A histidine on one of the target's helices is the landmark of this site, a polar ring that the binder approaches with both aliphatic and aromatic side chains. The target is a DNA-binding transcriptional regulator of the MarR family, from Variovorax, and the binder is a helical miniprotein of 79 residues. All structures and outcomes here are computed predictions, plausible but untested by experiment.

Target sequence: MSYYLAMTSPSPDTAPVAIRLRAALSQINRELRAGMTPSTLGRAALSTLGQLHRFGSLTPTQLAQHEGVRLQTLTRLLAELEADGRITRRPHPQDGRQTVLALSARGAREITREARRREAVLAAAIAGGFDGAERTALLRACALLERLGEELHAGEPSDTTRAKRTEGIAR

Starting binder: DDDEDDDDDEELEEEMMERVEEVAEELFEAAEELPKDPKKADRLQSVASAILYAELNGDEAGVRAGLREVIRLIRRAAR

A model of the two together, with the target as the first chain:
């Protein structure tokens, strides 16, 4: 029996919730991804469009950081997305030596289409498997999940290499 | 002048609320047509991106804020 357990037990009552939540979110995401049809867009392309959707615009270096890859890993993908008209590249408004990537109209349409597809899959599952009280409870759970997402973002360490976060996020 | 603009703005916002995704798409397209004005292109893309993000997250207040900015841009361009 270890004395360390007695000395280091901060809030152990949150662990069961965290375990179940992580597992449930993983399963839901897996099922939503399983519904993706093969398309000209692979997973890396959709991930890149999703990052540009989240942040509005990013330099290639910032995008690489968010994707957890080296910049050279993205070079071919970015060239393909630009050639296909899914992203735009413009001079950075504050530093013309840098470039900024953003969604094009086509890229925005594709992100929107995927969002609506996932919503339709969720709506059908809810309509078929949940009664009115359960749907109300699920809505309450969505509010809690949104709040949890905000808590997770607020607890992230600051990273001064991110363009969108360089000036507005404390270290 | 001002009276007509106020009534038209409220009407325009409500019309845009019925077609938010299309409005955002039109702004993305407009930004792409300004290669010689990167500051204005960036402004339009930024507004379009904010509107789309708010829409896809169910944030009606964020959508309306973005649409009001579009209306301000339209009024500025009409002077």
């Amino acid at each position: 029996m270890s004395y360390y357990l007695a000395m280091t037990s901060p809030s152990p009552d949150t662990a069961p919730v965290a375990i179940r939540l992580r597992a449930a979110l993983s399963q839901i995401n897996r099922e939503l991804r399983a519904g993706m049809t093969p398309s000209t867009l692979g997973r890396a392309a959709l991930s890149t469009l999703g990052q540009l959707h989240r942040f509005g615009s990013l330099t290639p270096t910032q995008l690489a950081q968010h994707e957890g890859v080296r910049l050279q890993t993205l070079t071919r993908l970015l060239a393909e997305l630009e050639a296909d008209g899914r992203i735009t590249r413009r001079p950075h408004p504050q530093d013309g030596r840098q470039t900024v990537l953003a969604l094009s109209a086509r890229g925005a349409r594709e992100i929107t289409r995927e969002a609506r597809r996932r919503e339709a899959v969720l709506a059908a599952a809810i309509a078929g498997g949940f009664d009115g009280a359960e749907r109300t409870a699920l809505l309450r759970a969505c509010a809690l999940l949104e709040r949890l997402g905000e808590e997770l973002h607020a607890g992230e360490p600051s990273d001064t290499t991110r363009a969108k976060r360089t000036e507005g996020i404390a270290r | 002048d001002d009276d007509e603009d106020d009534d038209d703005d409220e009407e325009l916002e409500e019309e845009m609320m019925e077609r938010v995704e299309e409005v955002a798409e039109e702004l993305f397209e407009a930004a792409e047509e300004l290669p010689k004005d990167p500051k204005k292109a960036d402004r339009l893309q930024s507004v379009a991106s904010a509107i789309l993000y708010a829409e896809l997250n169910g944030d009606e207040a964020g959508v309306r804020a973005g649409l009001r900015e579009v209306i301000r841009l339209i009024r500025r361009a009409a002077r």

The histidine is the target's His53, and Leu52, Tyr53 and Leu56 of the binder's third helix gather around it. The binder's second helix sets Phe28 against target residues Leu103, Ser104, Ala105 and Ala108, while binder glutamates pair with the target's Arg109 and Arg116. Every replacement below is in the binder, and each variant is compared with the running best, initially the starting design.

## Variant 1: Ser46 and Ala50

S46N and A50D change third-helix residues that have no steady contact with the target. The calculation disfavors the pair. Asn46 gains hydrogen bonds to the target's Ser57, including its backbone, and binder Asp42 settles against target Pro93, but Asp50 finds no partner and binder Glu29 loses its salt bridge to target Arg109. These mixed changes do not clearly explain the setback.

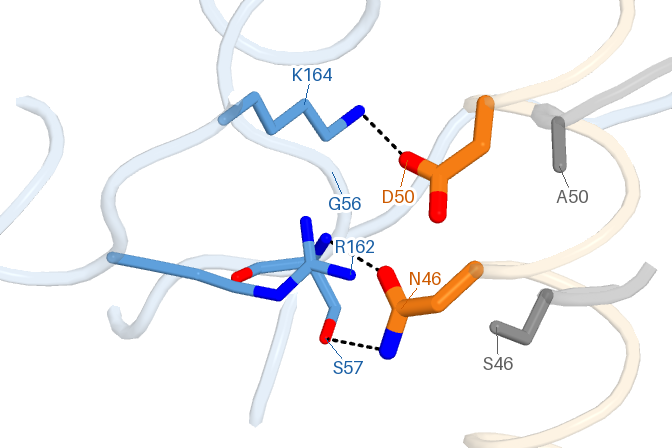
S46N and A50D near target Gly56, Ser57, Arg162 and Lys164, with old side chains gray, new ones orange and target residues blue. The close-ups each come from a single predicted structure, whose polar contacts are dashed; the text follows the consensus of the predictions, so the two can differ.

## Variant 2: Leu52 and Leu56

L52I branches a side chain that lies on the target's His53 and Ala108, and L56R puts a charge where leucine meets target His53, Thr112 and Ala115. By the model, this variant is far less likely to bind. No reliable placement emerges. Arginine may be repelled by the target's nearby Arg116, and isoleucine may fit poorly, but the two effects cannot be separated.

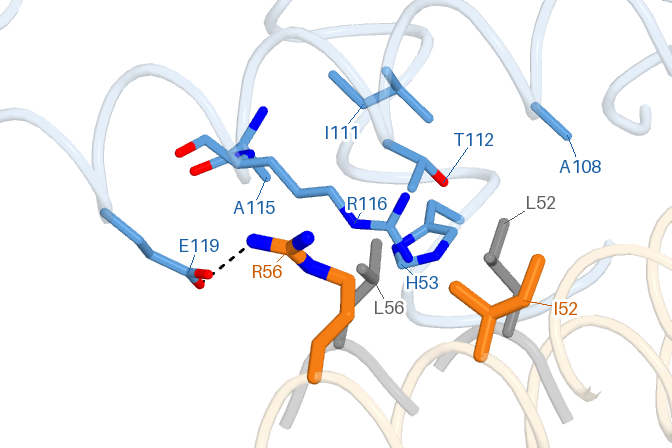
L52I and L56R beside target His53, Ala108, Thr112, Ala115 and Arg116.

## Variant 3: Glu25 and Leu52

E25I removes a second-helix salt bridge to the target's Arg109, while L52A trims the leucine on target His53 and Ala108. The result is disfavored by the calculation. Ile25 packs against Ala108 and Arg109, but Ala52 only grazes His53, and binder Leu56 loses touch with target Thr112. The shortened side chain at 52 probably leaves the packing around the histidine too loose.

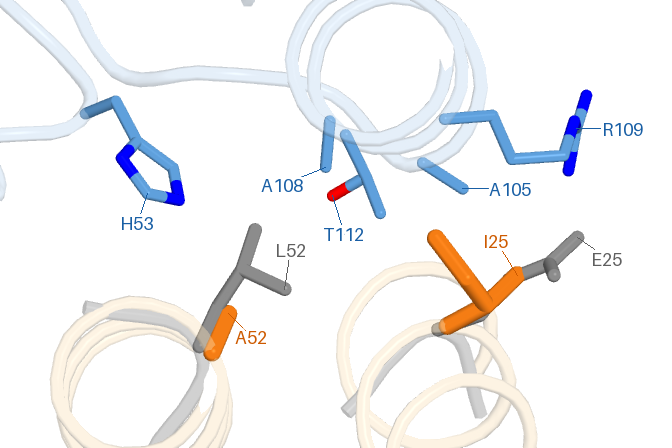
E25I and L52A with target His53, Ala108, Arg109 and Thr112.

## Variant 4: Glu32 and Glu55

E32D shortens a glutamate that rests on target Ser104 and hydrogen-bonds to the backbone of Ala105. E55L replaces a partner of target Arg116. Binding becomes much less likely, by the model, which cannot settle on an arrangement for the complex. Aspartate keeps the charge at 32, whereas leucine cannot form a salt bridge, so the change at 55 is the stronger suspect.

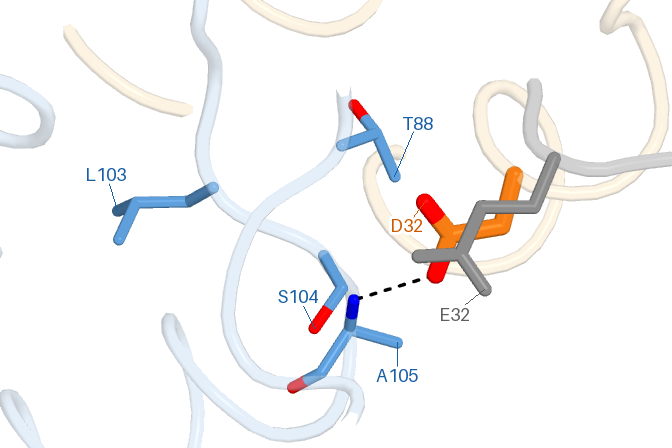
E32D beside target Thr88, Leu103, Ser104 and Ala105.

## Variant 5: Glu21 and Ala41

E21M neutralizes a second-helix residue that lies on target Thr112 and pairs with Arg116. A41V enlarges a third-helix residue in faint contact with target Arg90. The calculation strongly disfavors this combination and gives no dependable complex. Methionine cannot compensate the arginine's charge, and valine is a poorer helix former than alanine; either could matter.

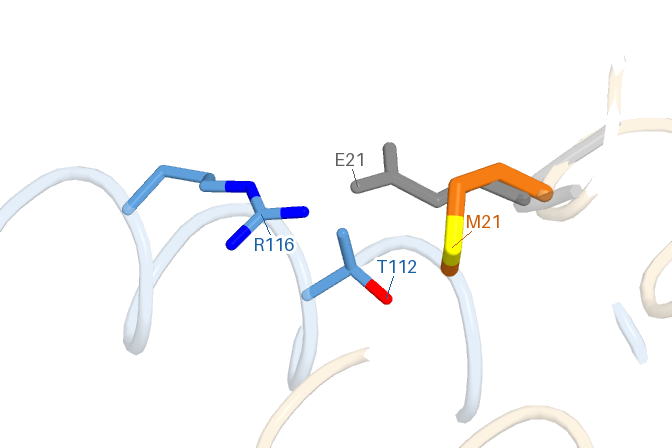
E21M next to target Thr112 and Arg116.

## Variant 6: Ala41, Gln45 and Leu56

Three third-helix positions change together: A41Y at the edge of target Arg90, Q45R over target Ala102, and L56T against target His53, Thr112 and Ala115. The variant is far less likely to bind, by the model, and its position on the target is uncertain. Plausibly, tyrosine and arginine bring too much bulk or positive charge near Arg90, while threonine covers less surface than leucine.

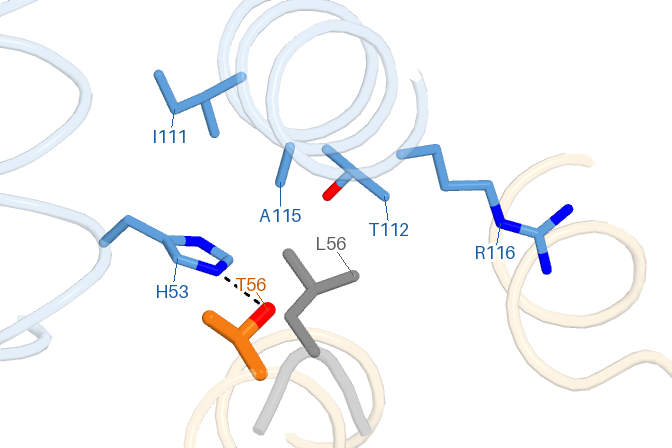
L56T among target His53, Thr112, Ala115 and Arg116.

## Variant 7: Glu21, Phe28 and Glu32

E21L removes a salt bridge to target Arg116, F28I replaces the ring lying across target residues 103 to 105 and Ala108, and E32Y replaces the hydrogen-bond partner of target Ala105. Together they are heavily disfavored by the calculation. No trustworthy docking remains. With so much of the second helix's binding face altered, the loss cannot be assigned to one position.

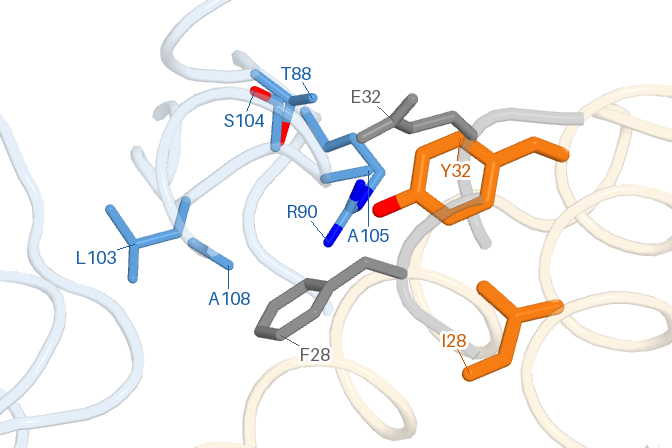
F28I and E32Y, overlaid on the earlier design's pose, near target Leu103, Ser104, Ala105 and Ala108.

## Variant 8: Glu32 and Leu52

E32M takes away the carboxylate beside the backbone of target Ala105, and L52H places a polar ring where leucine meets target His53 and Ala108. By the model, the chance of binding falls sharply, and the contacts cannot be read with confidence. Methionine is a poor hydrogen-bond acceptor, and histidine may be costly to bury in leucine's place.

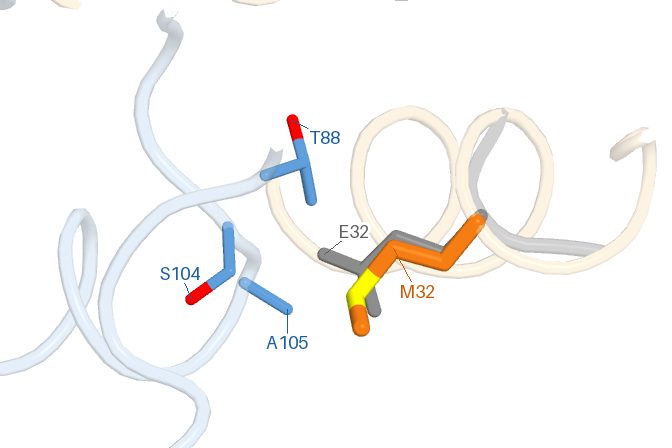
E32M, overlaid on the earlier design's pose, beside target Thr88, Ser104 and Ala105.

## Variant 9: Glu25 and Ala41

E25D shortens the side chain that lies along target Arg109 and pairs with it, while A41F adds a ring where alanine brushes target Arg90. This variant is strongly disfavored by the calculation, with no well-defined complex. Aspartate offers less packing surface and helix stability than glutamate. Every enlargement of Ala41 has also accompanied a large loss, which suggests limited room, although none is tested alone.

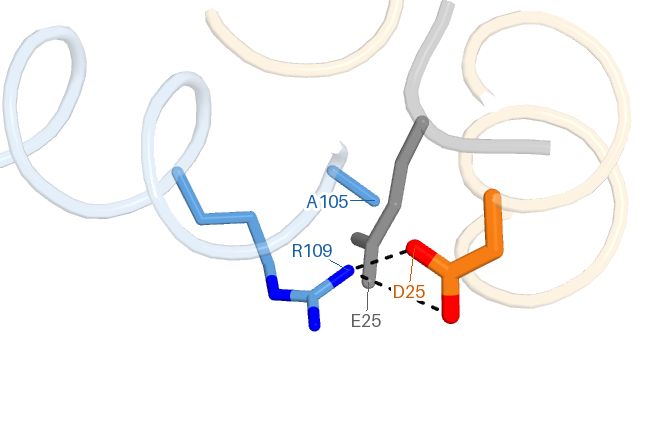
E25D near target Ala105 and Arg109.

## Variant 10: Glu21, Phe28 and Glu32

E21D shortens the partner of target Arg116, F28W enlarges the ring on target Leu103 through Ala108, and E32N puts an amide in place of the acid at target Ala105. The model finds this binder much less likely to bind and cannot place it reliably. Even chemically related replacements may fail if reach and shape matter, though their individual effects remain unknown.

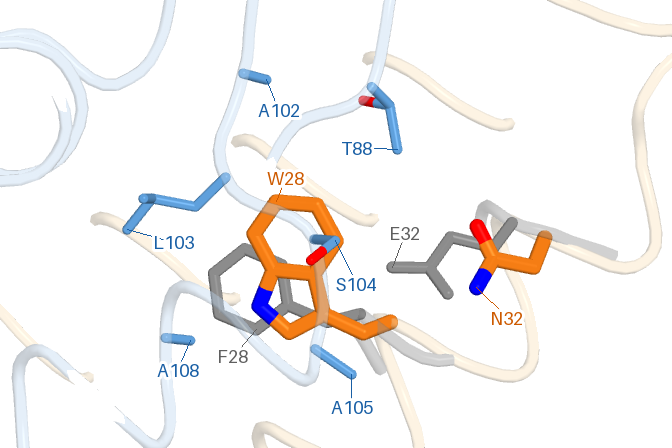
F28W and E32N, overlaid on the earlier design's pose, near target Leu103, Ser104, Ala105 and Ala108.

## Variant 11: Asp42, Ser46 and Glu69

D42V replaces a third-helix acid that only skims target Arg90. It comes with S46N and the fourth-helix replacement E69N, both at positions without steady target contacts. The calculation favors this variant, and all three replacements pass into the running best.

Val42 packs against the target's Arg90, Pro93 and Val100, Asn46 hydrogen-bonds to target Ser57, and Asn69 has no steady partner. The binder's Ala31 backbone now bonds to Arg90, and its Pro38 meets target Pro91. The Glu29 salt bridge and the packing of Glu32 on target Ser104 are lost. Since Asn46 makes the same bonds in the disfavored first variant, the fit of valine to a largely nonpolar patch is an attractive explanation, though unproven.

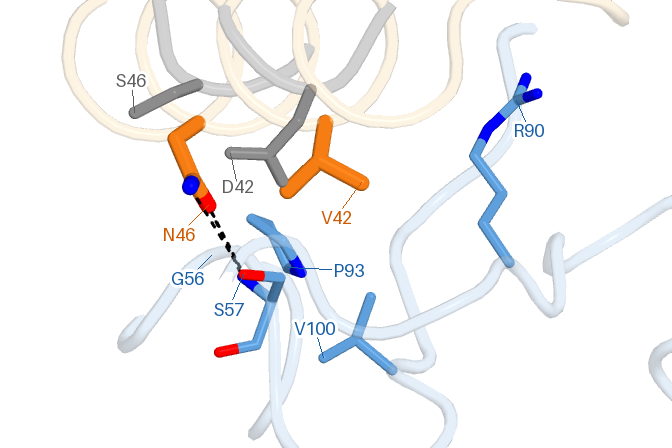
D42V and S46N with target Ser57, Arg90, Pro93 and Val100.

## Variant 12: Val42, Glu55 and Leu56

V42Y enlarges the residue on target Arg90, Pro93 and Val100. E55A removes a salt bridge to target Arg116, and L56F enlarges the leucine now resting on target Thr112 and Ala115. By the model, the variant is far less likely to bind.

Tyr42 keeps Pro93 and Val100 and hydrogen-bonds to target Ser57, but leaves Arg90. Phe56 adds contact with target His53, Ala55 has no steady partner, and binder Leu52 loses target Ala108. The added aromatic contacts apparently do not make up for the missing charge pair and altered packing.

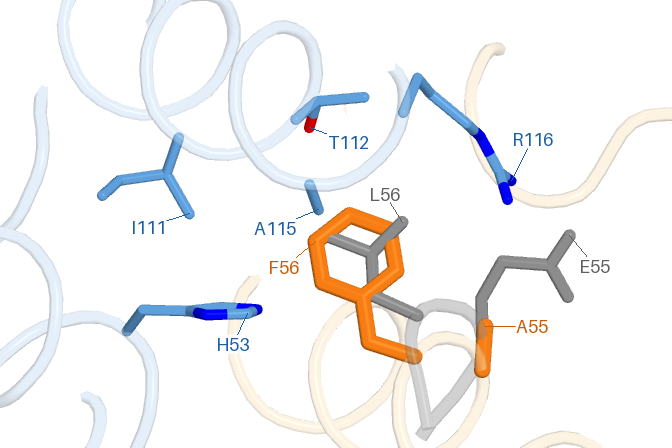
E55A and L56F beside target His53, Thr112, Ala115 and Arg116.

## Variant 13: Val42 and Ser49

V42E returns an acid to the patch formed by target Arg90, Pro93 and Val100. S49E lengthens a third-helix serine that lightly touches target Leu52, His53, Gly56 and Leu103. The pair is strongly disfavored by the calculation, and no convincing binding mode survives. Glutamate at 42 probably gives up valine's nonpolar fit, while at 49 it may force a charge into a confined space.

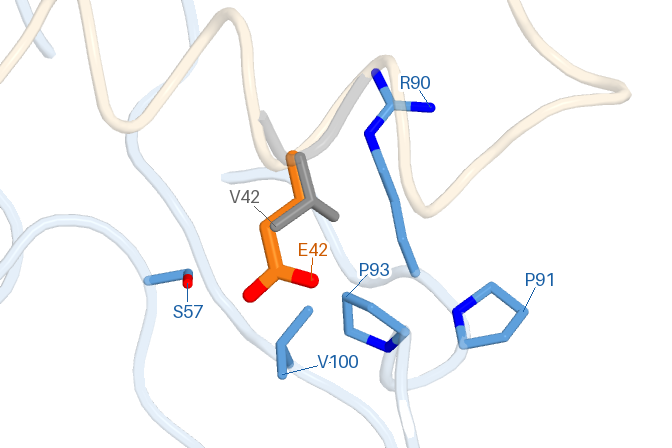
V42E, overlaid on the earlier design's pose, near target Arg90, Pro93 and Val100.

## Variant 14: Glu32, Gln45 and Asn46

E32W replaces the partner of the target's Ala105 backbone, and N46Q lengthens the partner of target Ser57. Q45N shortens a glutamine that now lies on target Ala102 and hydrogen-bonds to Thr88, Arg90 and the Leu103 backbone. Binding is much less likely, by the model, and the interface is left unresolved. Hydrogen bonds demand precise distances, so moving either amide could break them, as could exchanging a carboxylate for tryptophan.

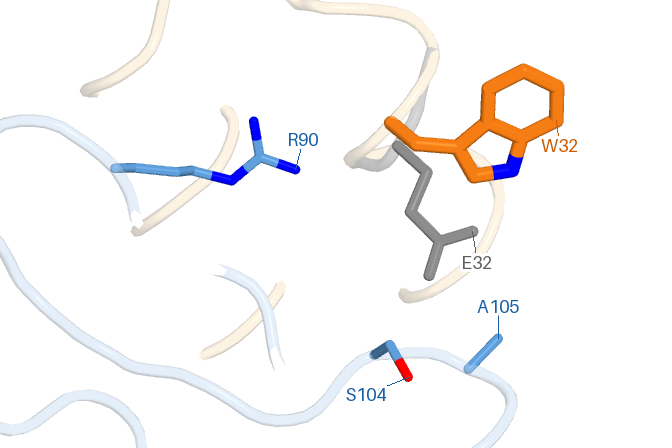
E32W, overlaid on the earlier design's pose, beside target Arg90, Ser104 and Ala105.

## Variant 15: Glu25 and Glu32

E25I gives up a salt bridge to target Arg109, and E32D shortens the acid bonded to the backbone of target Ala105. This pairing is favored by the calculation and becomes the running best.

Ile25 packs on target Ala108 and Arg109, while binder Glu29 resumes its salt bridge to that arginine. Asp32 keeps the backbone bond and restores packing on target Ser104. Binder Pro38 reaches target Arg90, although binder Leu52 lets go of Ala108. The labor seems well divided, with isoleucine covering nonpolar surface and Glu29 answering the charge. Both replacements appeared in earlier losses, which now point more strongly to their companions, L52A and E55L.

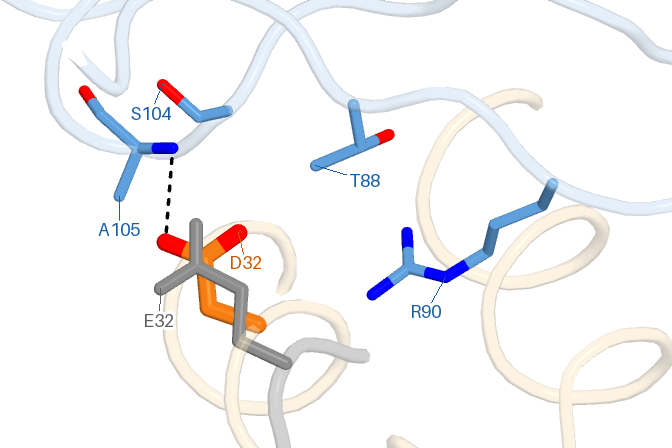
E32D with target Thr88, Arg90, Ser104 and Ala105.

## Variant 16: Phe28, Asp32 and Leu56

F28M replaces the ring on target Leu103 through Ala108, D32T removes the acid at target Ser104 and Ala105, and L56Y enlarges the leucine on target Thr112 and Ala115. The calculation disfavors the set by a wide margin and yields no secure placement. Losing the flat ring, weakening the backbone bond or crowding position 56 could each contribute.

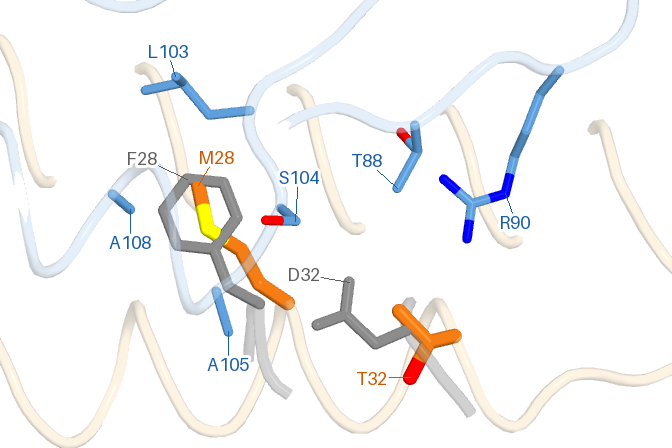
F28M and D32T near target Leu103, Ser104, Ala105 and Ala108.

## Variant 17: Asp7 and Leu73

D7E in the first helix and L73I in the fourth alter residues with no steady target contact. By the model, the variant is about as likely to bind as the running best, which stays in place. Neither new side chain engages the target, consistent with conservative changes outside the interface having little effect.

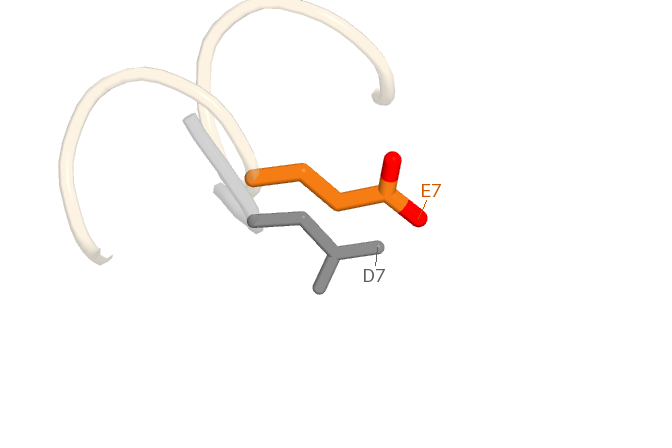
D7E, with no target residue close enough to draw.

## Variant 18: Asp6, Arg43 and Ala50

D6S changes a first-helix residue with no steady target contact. R43A and A50D change third-helix residues that rest on the target's Arg171 and Ile169, respectively. The calculation neither favors nor disfavors the variant appreciably, and the running best is retained. None of the new residues holds a steady contact, suggesting that these touches on the target's C-terminal end contribute little. Asp50 is tolerated here, so it is not a general explanation for the first variant's loss.

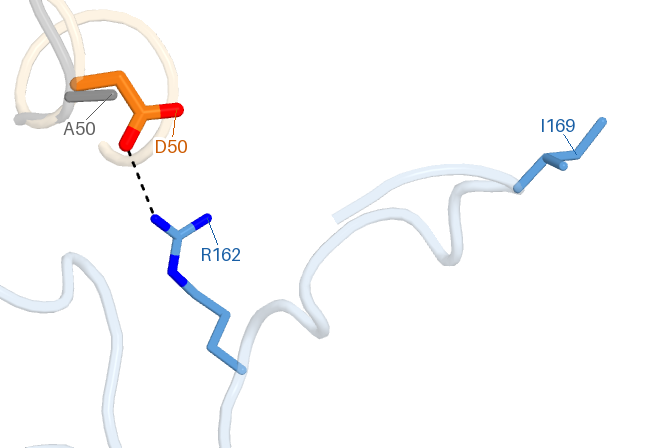
A50D near target Arg162 and Ile169.

## What the target wants

The overall best is variant 15, which carries E25I, E32D, D42V, S46N and E69N. By the model it is far more likely to bind than the starting design, and its interface is predicted with confidence. In that complex, Asn69 also hydrogen-bonds to the backbone of target Ile169.

Final binder: DDDEDDDDDEELEEEMMERVEEVAIELFEAADELPKDPKKAVRLQNVASAILYAELNGDEAGVRAGLRNVIRLIRRAAR

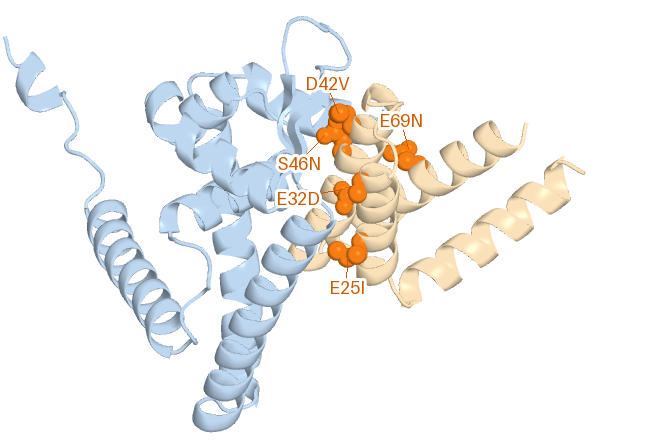
The final complex, with the target pale blue, the binder pale orange and side chains that differ from the start as orange spheres.

On the binder's second helix, the predictions favor Phe28 across the target's Leu103 to Ala108 surface, isoleucine at 25 against Ala108 and Arg109, and an acid at 32 to accept a hydrogen bond from the Ala105 backbone. They also favor acids facing the target's arginines: Glu29 for Arg109, and Glu21, together with the third helix's Glu55, for Arg116.

Along the third helix, they favor a compact nonpolar residue at 42 for target Arg90, Pro93 and Val100, and amides of matching reach, Gln45 for target Thr88, Arg90 and Leu103 and Asn46 for target Ser57. Leu52 and Tyr53 remain against the target's histidine, with Leu56 on neighboring Thr112 and Ala115.

The calculation disfavors variants that enlarge Ala41, put glutamate at 42 and 49, replace Phe28 or either interface leucine, remove the acid at 32, or disturb the partners of target Arg116. Because these replacements all come in combinations, each warning is an inference about a position, and the broader predicted preference is for closely fitting nonpolar side chains flanked by well-placed acids and amides.